The binder, an antibody Fv, covered a largely helical surface of an XRE family transcriptional regulator from the Terrabacteria group, together with an acidic loop near the target's amino terminus. All structures and changes in binding described here were computed, not measured.

Target sequence: MMIATILIDFDDVKNEQEREAEMKVQWGEFVKNMRMAAGLSKAKFAEKLGVSPNSIKQYEKAQAFPRHAEDLELKIREVVKLEIQRKRSKIVQLQLAV

Starting design: VH: EVQLQQSGPELVKPGASVKMSCKASGYTFTKYFMHWVKQKPGQGLEWIGYIITELDVPKYNEKFKGKATLTSDKSSSTAYMELSSLTSEDSAVYYCARNFALKYWGQGTLVTVSA VL: DIVMTQSPATLSVTPGDRVSLSCRASQSVGLELHWYRQKSHESPRLLIKYARTLISGIPSRFSGSGSGSDFTLSINSVEPEDVGVYYCQNSLDGSLTFGSGTKLEIK

Predicted complex (target, then binder):
Amino acid sequence: MMIATILIDFDDVKNEQEREAEMKVQWGEFVKNMRMAAGLSKAKFAEKLGVSPNSIKQYEKAQAFPRHAEDLELKIREVVKLEIQRKRSKIVQLQLAV
Amino acid sequence: EVQLQQSGPELVKPGASVKMSCKASGYTFTKYFMHWVKQKPGQGLEWIGYIITELDVPKYNEKFKGKATLTSDKSSSTAYMELSSLTSEDSAVYYCARNFALKYWGQGTLVTVSA
Amino acid sequence: DIVMTQSPATLSVTPGDRVSLSCRASQSVGLELHWYRQKSHESPRLLIKYARTLISGIPSRFSGSGSGSDFTLSINSVEPEDVGVYYCQNSLDGSLTFGSGTKLEIK
Repeated sequence: MMIATILIDFDDVKNEQEREAEMKVQWGEFVKNMRMAAGLSKAKFAEKLGVSPNSIKQYEKAQAFPRHAEDLELKIREVVKLEIQRKRSKIVQLQLAV
Repeated sequence: EVQLQQSGPELVKPGASVKMSCKASGYTFTKYFMHWVKQKPGQGLEWIGYIITELDVPKYNEKFKGKATLTSDKSSSTAYMELSSLTSEDSAVYYCARNFALKYWGQGTLVTVSA
Repeated sequence: DIVMTQSPATLSVTPGDRVSLSCRASQSVGLELHWYRQKSHESPRLLIKYARTLISGIPSRFSGSGSGSDFTLSINSVEPEDVGVYYCQNSLDGSLTFGSGTKLEIK
């Protein structure tokens, strides 16, 4: 039920060690792709999320998994949404300033 | 079970447009980007772009800007690609696929551009 | 733009052979390199993600190695079902680029 809202694909995980590794890989993929979609550096992304830049680095390298992944996932999605909207609004303003 | 069901084959004339679909099931559609990939007959794979399904916001390979238009409809869990100003170079199979290591693929939509 | 160069273009083998397929990136992609097999008239199938991680359901005879710009897909004992075209793909910038492919044939 609530696990269905998490990004992690649990197909064919055979043991606890493989499960932990796969969670870190898929989390890192999510973090990187959302950051890249927003066009943000690791430092700026960390700033907007209220986490350390080292945390973003470790997540993207699949070296860590957050304690409160569902909460951080939602915050990441909101940050990316707002950043894309901000950039779209700036483009519209530049087009109107002719 | 994750499934990506694509719309059927299209036979179209040069200069026309075509719009194809990719309906997702077995997962939360808005949790993942949807990618599109082109394959001309007997040739390799070429990335077109992705759509951020939650936001209906695309990112394109520069080569396909102006040719492809990617959209999504989260209420129907469907991604769309429209190809405009068709030429024989657009004759190909077009796939939708999920994730950045593309684990899940649609069956492909064949587009044939013929005078 | 990152160019992915695959070699050889075609590889003809006998069942039971050990084979290695090469993929070279024009710049470092770290571990962001993935391998696919496409059988005739089928969609591509992901075999290995992030250079070395075997996908669930793929036979253990497949393995991946390398990092940076030089990557290898190995099949330690080729079976007839392994016929197809093998593609590498990078995802470094959130943009995807595929190699030109290696066609694997059985003699």

Numbering is sequential along each chain, and residues without a heavy-chain or light-chain label belong to the target. At the start, heavy-chain Phe33 lay against Asn33, Met34 and Ala37, while salt bridges joined heavy-chain Glu54 to Arg77 and light-chain Lys49 to Glu22.

In the first trial, modelling isoleucine in place of heavy-chain Val57 and tyrosine in place of light-chain Glu32 suggested better binding. The isoleucine stayed against Ile84. The tyrosine gave up a salt bridge with Lys32 but rested on Glu29 and hydrogen-bonded to the Glu60 backbone. Removing a negative charge near Glu29 may have helped, although neither swap was tested alone. Both were carried forward.

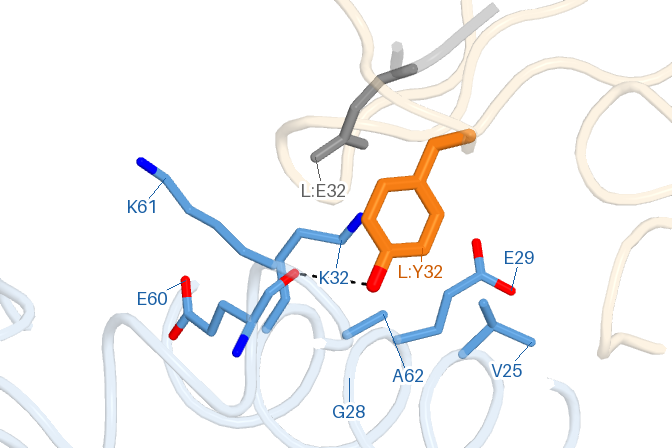
Tyrosine in place of light-chain Glu32 near Glu29, Lys32 and Glu60, with the old side chain gray, the new one orange and target residues blue. Dashes in these pictures mark polar contacts in a single prediction; the text follows the consensus of the predictions, so the two can differ.

The next trial put phenylalanine in place of heavy-chain Tyr32 and tryptophan in place of heavy-chain Tyr50, and the predicted outcome was a decline. The new rings still touched Leu7 and Ala37, respectively, but the tyrosines' hydrogen bonds to the backbones of Leu7 and Asn33 were gone. Either swap could have been responsible, and neither was kept.

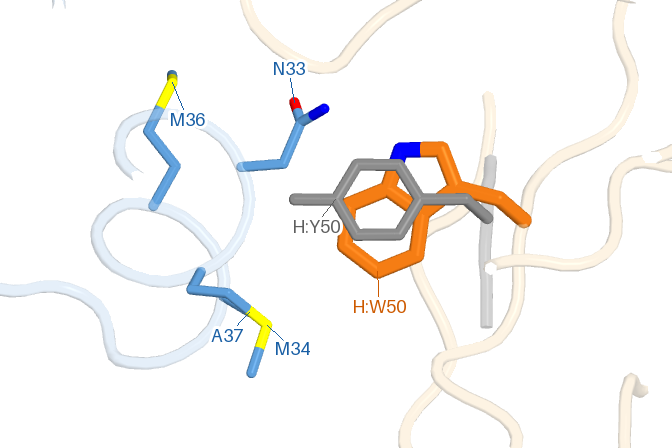
Tryptophan in place of heavy-chain Tyr50, near Asn33 and Ala37.

With glutamine in place of heavy-chain Tyr50 and aspartate in place of light-chain Ser91, the modelled interface was plausibly less stable. Glutamine lost the hold on Asn33 and only grazed Ala37. Aspartate gained a salt bridge with Lys32 but set a negative charge beside Glu29, the serine's former hydrogen-bond partner. Lost packing and repulsion may both have contributed, and the pair was dropped.

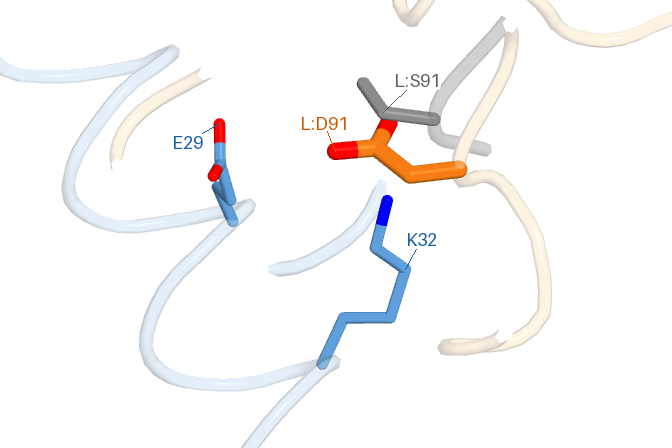
Aspartate in place of light-chain Ser91, with Glu29 and Lys32.

Carrying tyrosine in place of heavy-chain Ile57, the binder was expected to attach more firmly. The larger side chain preserved the contact with Ile84, reached Ala37 and hydrogen-bonded to Lys87. A ring spanning two nonpolar residues, tipped with a hydroxyl for the lysine, seemed to suit this site. The backbones of heavy-chain Thr30 and heavy-chain Lys31 also gained hydrogen bonds to Arg77. This became the best design so far.

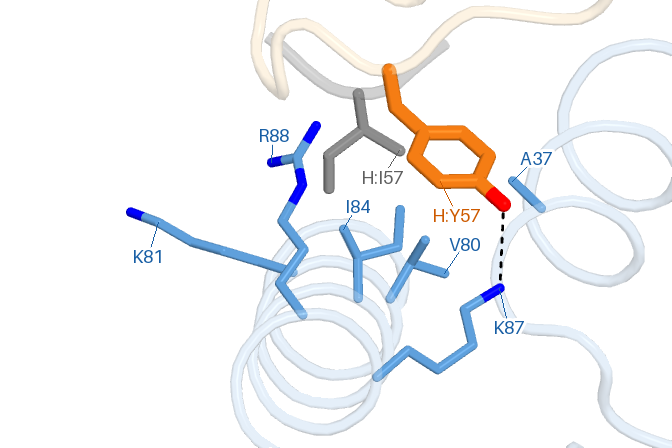
Tyrosine in place of heavy-chain Ile57, with Ala37, Ile84 and Lys87.

Phenylalanine in place of light-chain Leu31 looked like a wash in the prediction. The leucine had only brushed Val25, and the ring found no lasting contact, so the added bulk apparently had little to act on. Leucine was retained.

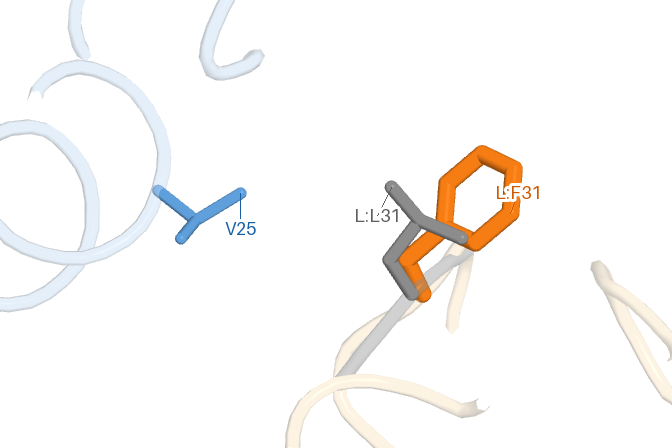
Phenylalanine in place of light-chain Leu31, with Val25.

Modelling aspartate in place of heavy-chain Glu54 suggested essentially unchanged binding. The shorter acid no longer lay along Arg77 but still formed the salt bridge, implying that side-chain length mattered little here. The swap was not adopted.

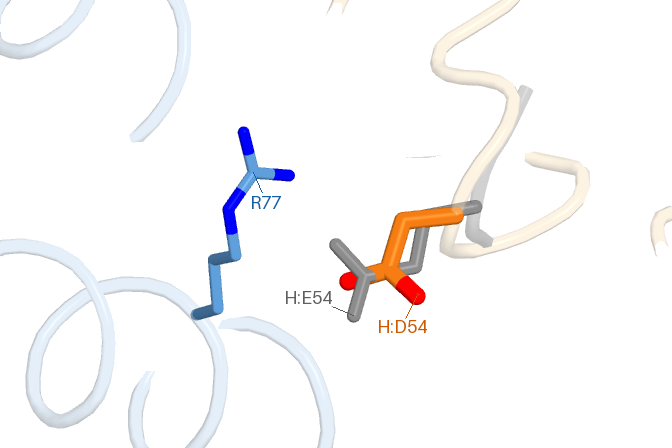
Aspartate in place of heavy-chain Glu54, with Arg77.

A framework swap, tyrosine in place of light-chain Lys49, brought a predicted decline. Lysine had formed salt bridges with both Asp12 and Glu22. Tyrosine hydrogen-bonded to Glu22 and Gln26 and touched Val25, and the binder shifted on the target. These neutral contacts probably could not replace a positive charge between two acids, and the lysine stayed.

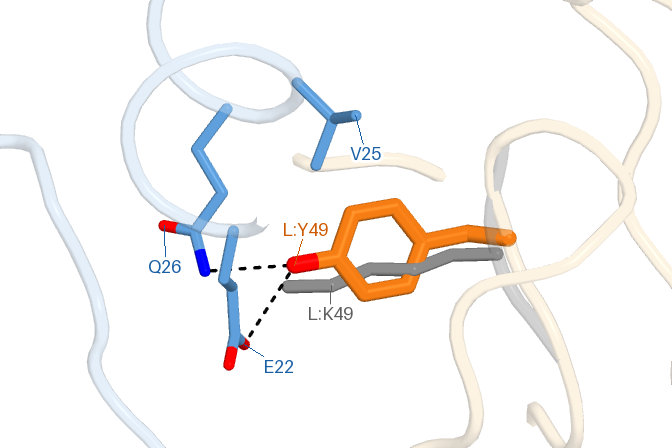
Tyrosine in place of light-chain Lys49 near Glu22, Val25 and Gln26, with the earlier binder superimposed on the new pose.

The computed interface with phenylalanine in place of light-chain Tyr50 was plausibly less stable. Tyrosine had lain across Glu22, Val25 and Gln26 and hydrogen-bonded to Glu29. Phenylalanine settled against Val25, Glu29 and Ala62 without that bond, suggesting that the hydroxyl had helped to position the ring. The swap was discarded.

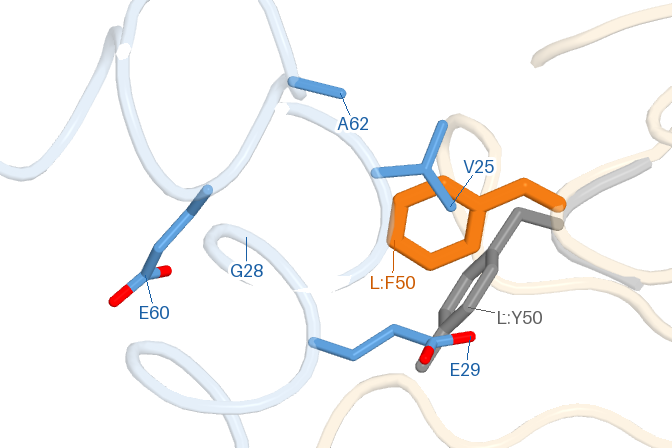
Phenylalanine in place of light-chain Tyr50 near Val25, Glu29 and Ala62, with the earlier binder superimposed on the new pose.

With valine in place of heavy-chain Phe33, the binder was predicted to attach far less firmly. The ring had pressed against Asn33 and Met34, whereas valine scarcely reached Met34. Heavy-chain Tyr50 also lost its hydrogen bond to Asn33, and heavy-chain Ile52 its contact with Met34. The small branched side chain probably left this patch underfilled, and phenylalanine was kept.

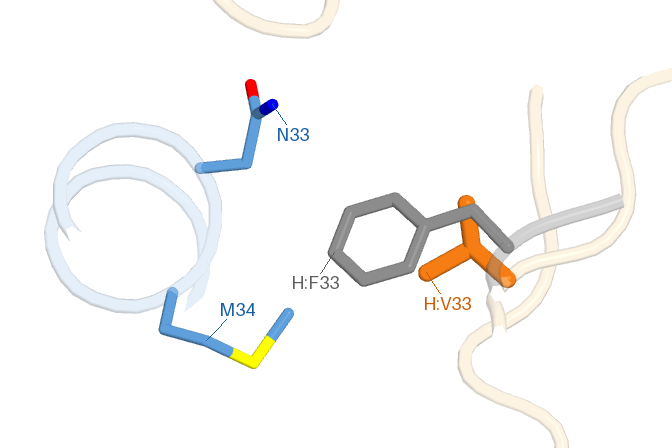
Valine in place of heavy-chain Phe33, with Asn33 and Met34.

Serine in place of heavy-chain Tyr57, together with tyrosine in place of heavy-chain Phe100, looked like a step backward in the model. Serine still touched Ile84 but reached neither Ala37 nor Lys87. The new tyrosine kept the phenylalanine's contact with Glu29 and lost the one with Asn33. The two effects could not be separated, and both swaps were dropped.

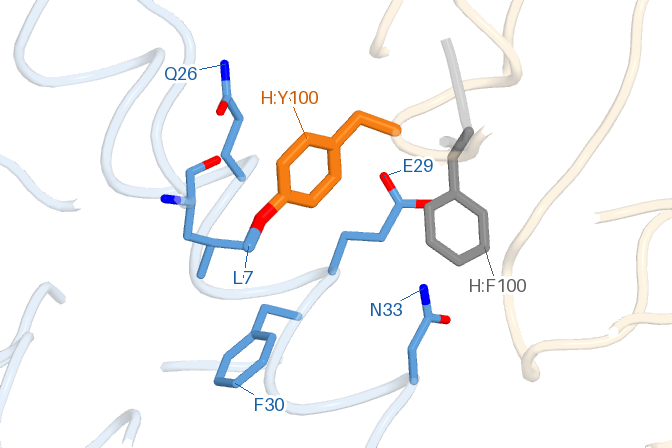
Tyrosine in place of heavy-chain Phe100, near Glu29 and Asn33.

Evaluating aspartate in place of heavy-chain Tyr32 suggested about the same predicted binding. In the best design so far, this tyrosine only skimmed Ile6 and Leu7, and aspartate made no persistent contact. The ring appeared dispensable in this setting, but the swap was not taken forward.

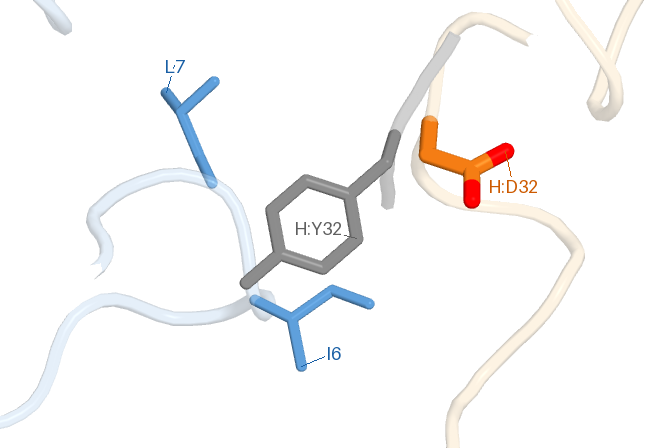
Aspartate in place of heavy-chain Tyr32, with Ile6 and Leu7.

Valine was then put in place of light-chain Ile55, and computed binding declined. Both side chains rested on Asp12, so the local contacts did not explain the result. Some heavy-chain contacts with Asn33 and Arg77 disappeared, possibly reflecting an indirect effect. Isoleucine was retained.

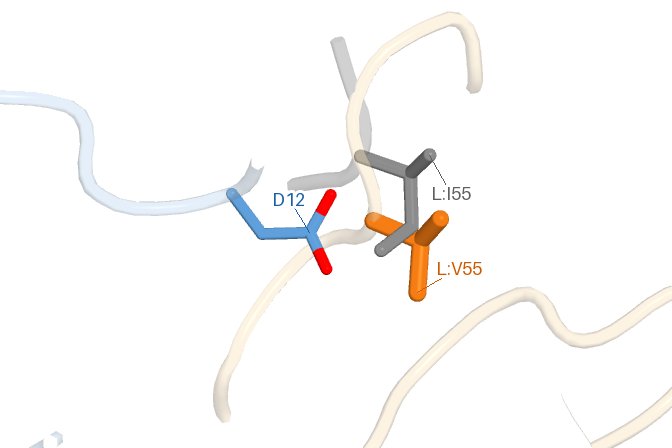
Valine in place of light-chain Ile55, with Asp12.

With leucine in place of heavy-chain Tyr50, the predicted interface was plausibly less stable. Tyrosine had both leaned on Asn33 and hydrogen-bonded to it, while leucine, shorter and nonpolar, made no consistent contact with the target. This single swap supported a role for the tyrosine that the earlier paired swaps had only suggested. It was not kept.

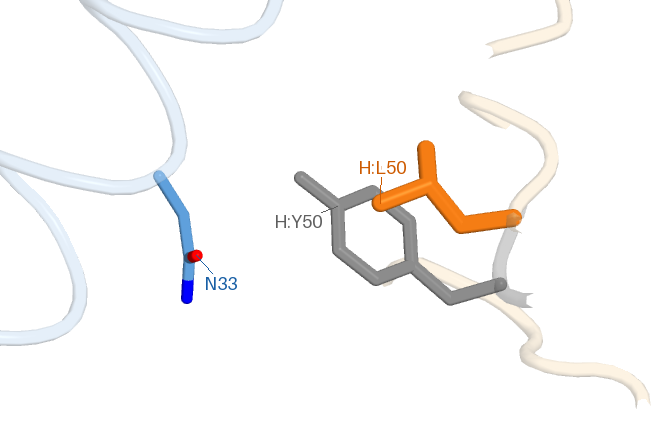
Leucine in place of heavy-chain Tyr50, with Asn33.

Carrying phenylalanine in place of heavy-chain Tyr50 and glutamine in place of light-chain Ser91, the binder was expected to attach less firmly. Phenylalanine touched Ala37 instead of Asn33. Glutamine hydrogen-bonded to Asn33 but merely lay against Glu29, losing the serine's bond to it. The new bond apparently did not offset the loss of two hydroxyls, whose separate contributions remained unknown. Neither swap was retained.

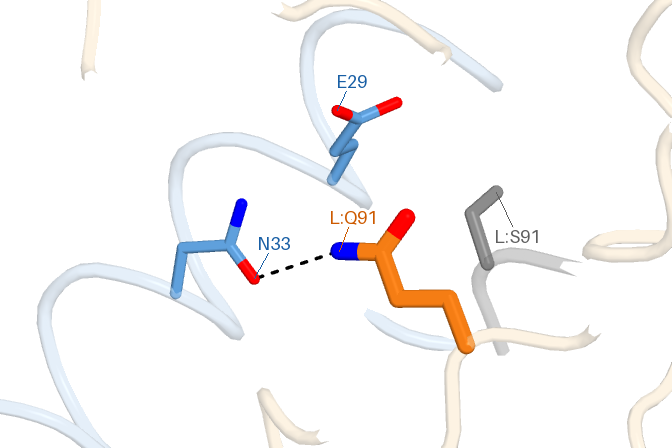
Glutamine in place of light-chain Ser91, with Glu29 and Asn33.

Valine in place of heavy-chain Leu55, combined with asparagine in place of light-chain Tyr50, looked like a setback for predicted binding. Valine held on to Lys81 and Ile84 but lost Val80. Asparagine hydrogen-bonded to Glu22, giving up the ring's broad packing and its bond to Glu29. Reduced coverage at either site could have accounted for the result, and the pair was set aside.

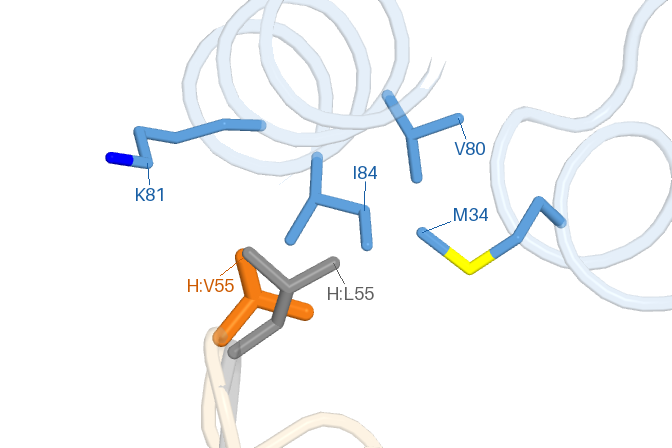
Valine in place of heavy-chain Leu55, near Val80, Lys81 and Ile84.

Modelling phenylalanine in place of light-chain Leu31 with glutamate in place of light-chain Asp93 suggested little change in binding. The ring, like the leucine, made only glancing contact with Val25, and the longer acid preserved the salt bridge with Lys32. The chemistry was much as before, and the best design so far stood.

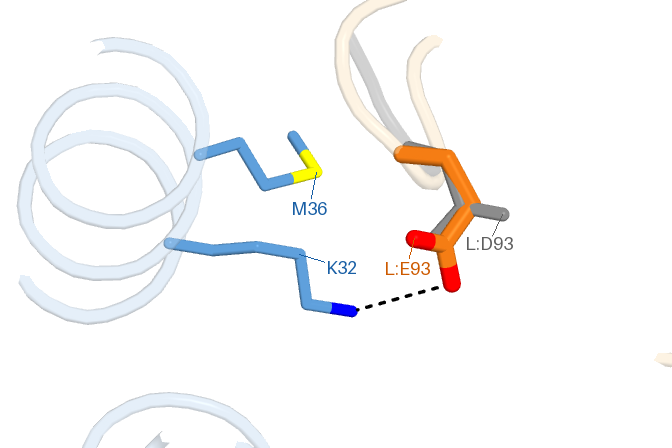
Glutamate in place of light-chain Asp93, with Lys32 and Met36.

Another trial put phenylalanine in place of heavy-chain Glu54, and the predicted outcome was no appreciable change. The salt bridge with Arg77 disappeared, but the ring lay against both Arg77 and Met34. New packing may have balanced the lost charge pair, or that pair may have contributed little. Glutamate was kept.

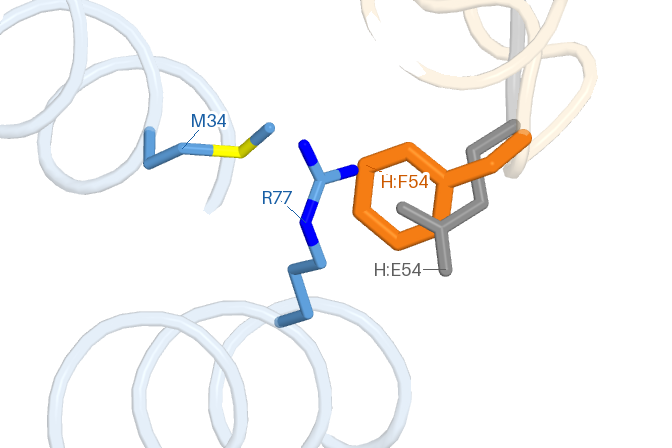
Phenylalanine in place of heavy-chain Glu54, with Met34 and Arg77.

The best design overall came from the fourth trial and carried tyrosine in place of both heavy-chain Val57 and light-chain Glu32. Its predicted binding was far better than that of the starting design, and its interface was modelled with confidence.

Final design: VH: EVQLQQSGPELVKPGASVKMSCKASGYTFTKYFMHWVKQKPGQGLEWIGYIITELDYPKYNEKFKGKATLTSDKSSSTAYMELSSLTSEDSAVYYCARNFALKYWGQGTLVTVSA VL: DIVMTQSPATLSVTPGDRVSLSCRASQSVGLYLHWYRQKSHESPRLLIKYARTLISGIPSRFSGSGSGSDFTLSINSVEPEDVGVYYCQNSLDGSLTFGSGTKLEIK

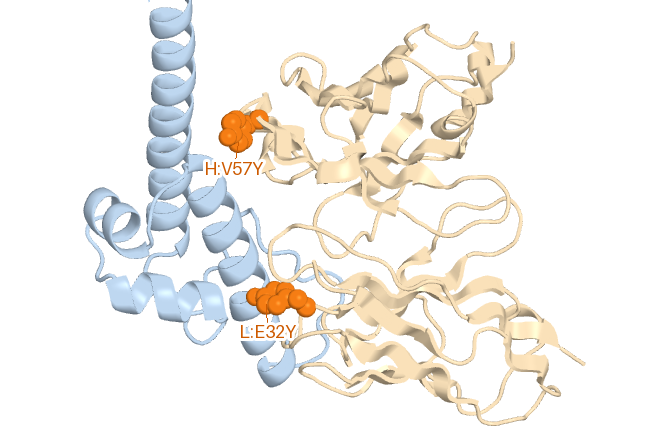
The final complex, with the target pale blue, the binder pale orange and side chains that differ from the start shown as orange spheres.

Taken together, the predictions favored aromatic side chains across the target's helices, often with a hydroxyl for a polar partner. These were heavy-chain Phe33 on Asn33 and Met34, heavy-chain Tyr50 bonded to Asn33, heavy-chain Tyr57 reaching Ala37, Ile84 and Lys87, and light-chain Tyr50 lying over Val25 and bonded to Glu29. They also favored the positive charge of light-chain Lys49 between Asp12 and Glu22 and, for unclear reasons, light-chain Ile55 over valine. Support for light-chain Tyr32, light-chain Ser91, heavy-chain Leu55 and heavy-chain Phe100 came only from paired swaps.

Heavy-chain positions 32 and 54 and light-chain position 31 tolerated single swaps without predicted gain. The changes to avoid, by these predictions, were shrinking the well-packed rings, above all heavy-chain Phe33, removing the hydroxyl from Tyr50 of either binder chain, neutralizing light-chain Lys49 and, less certainly, placing an acid beside Glu29.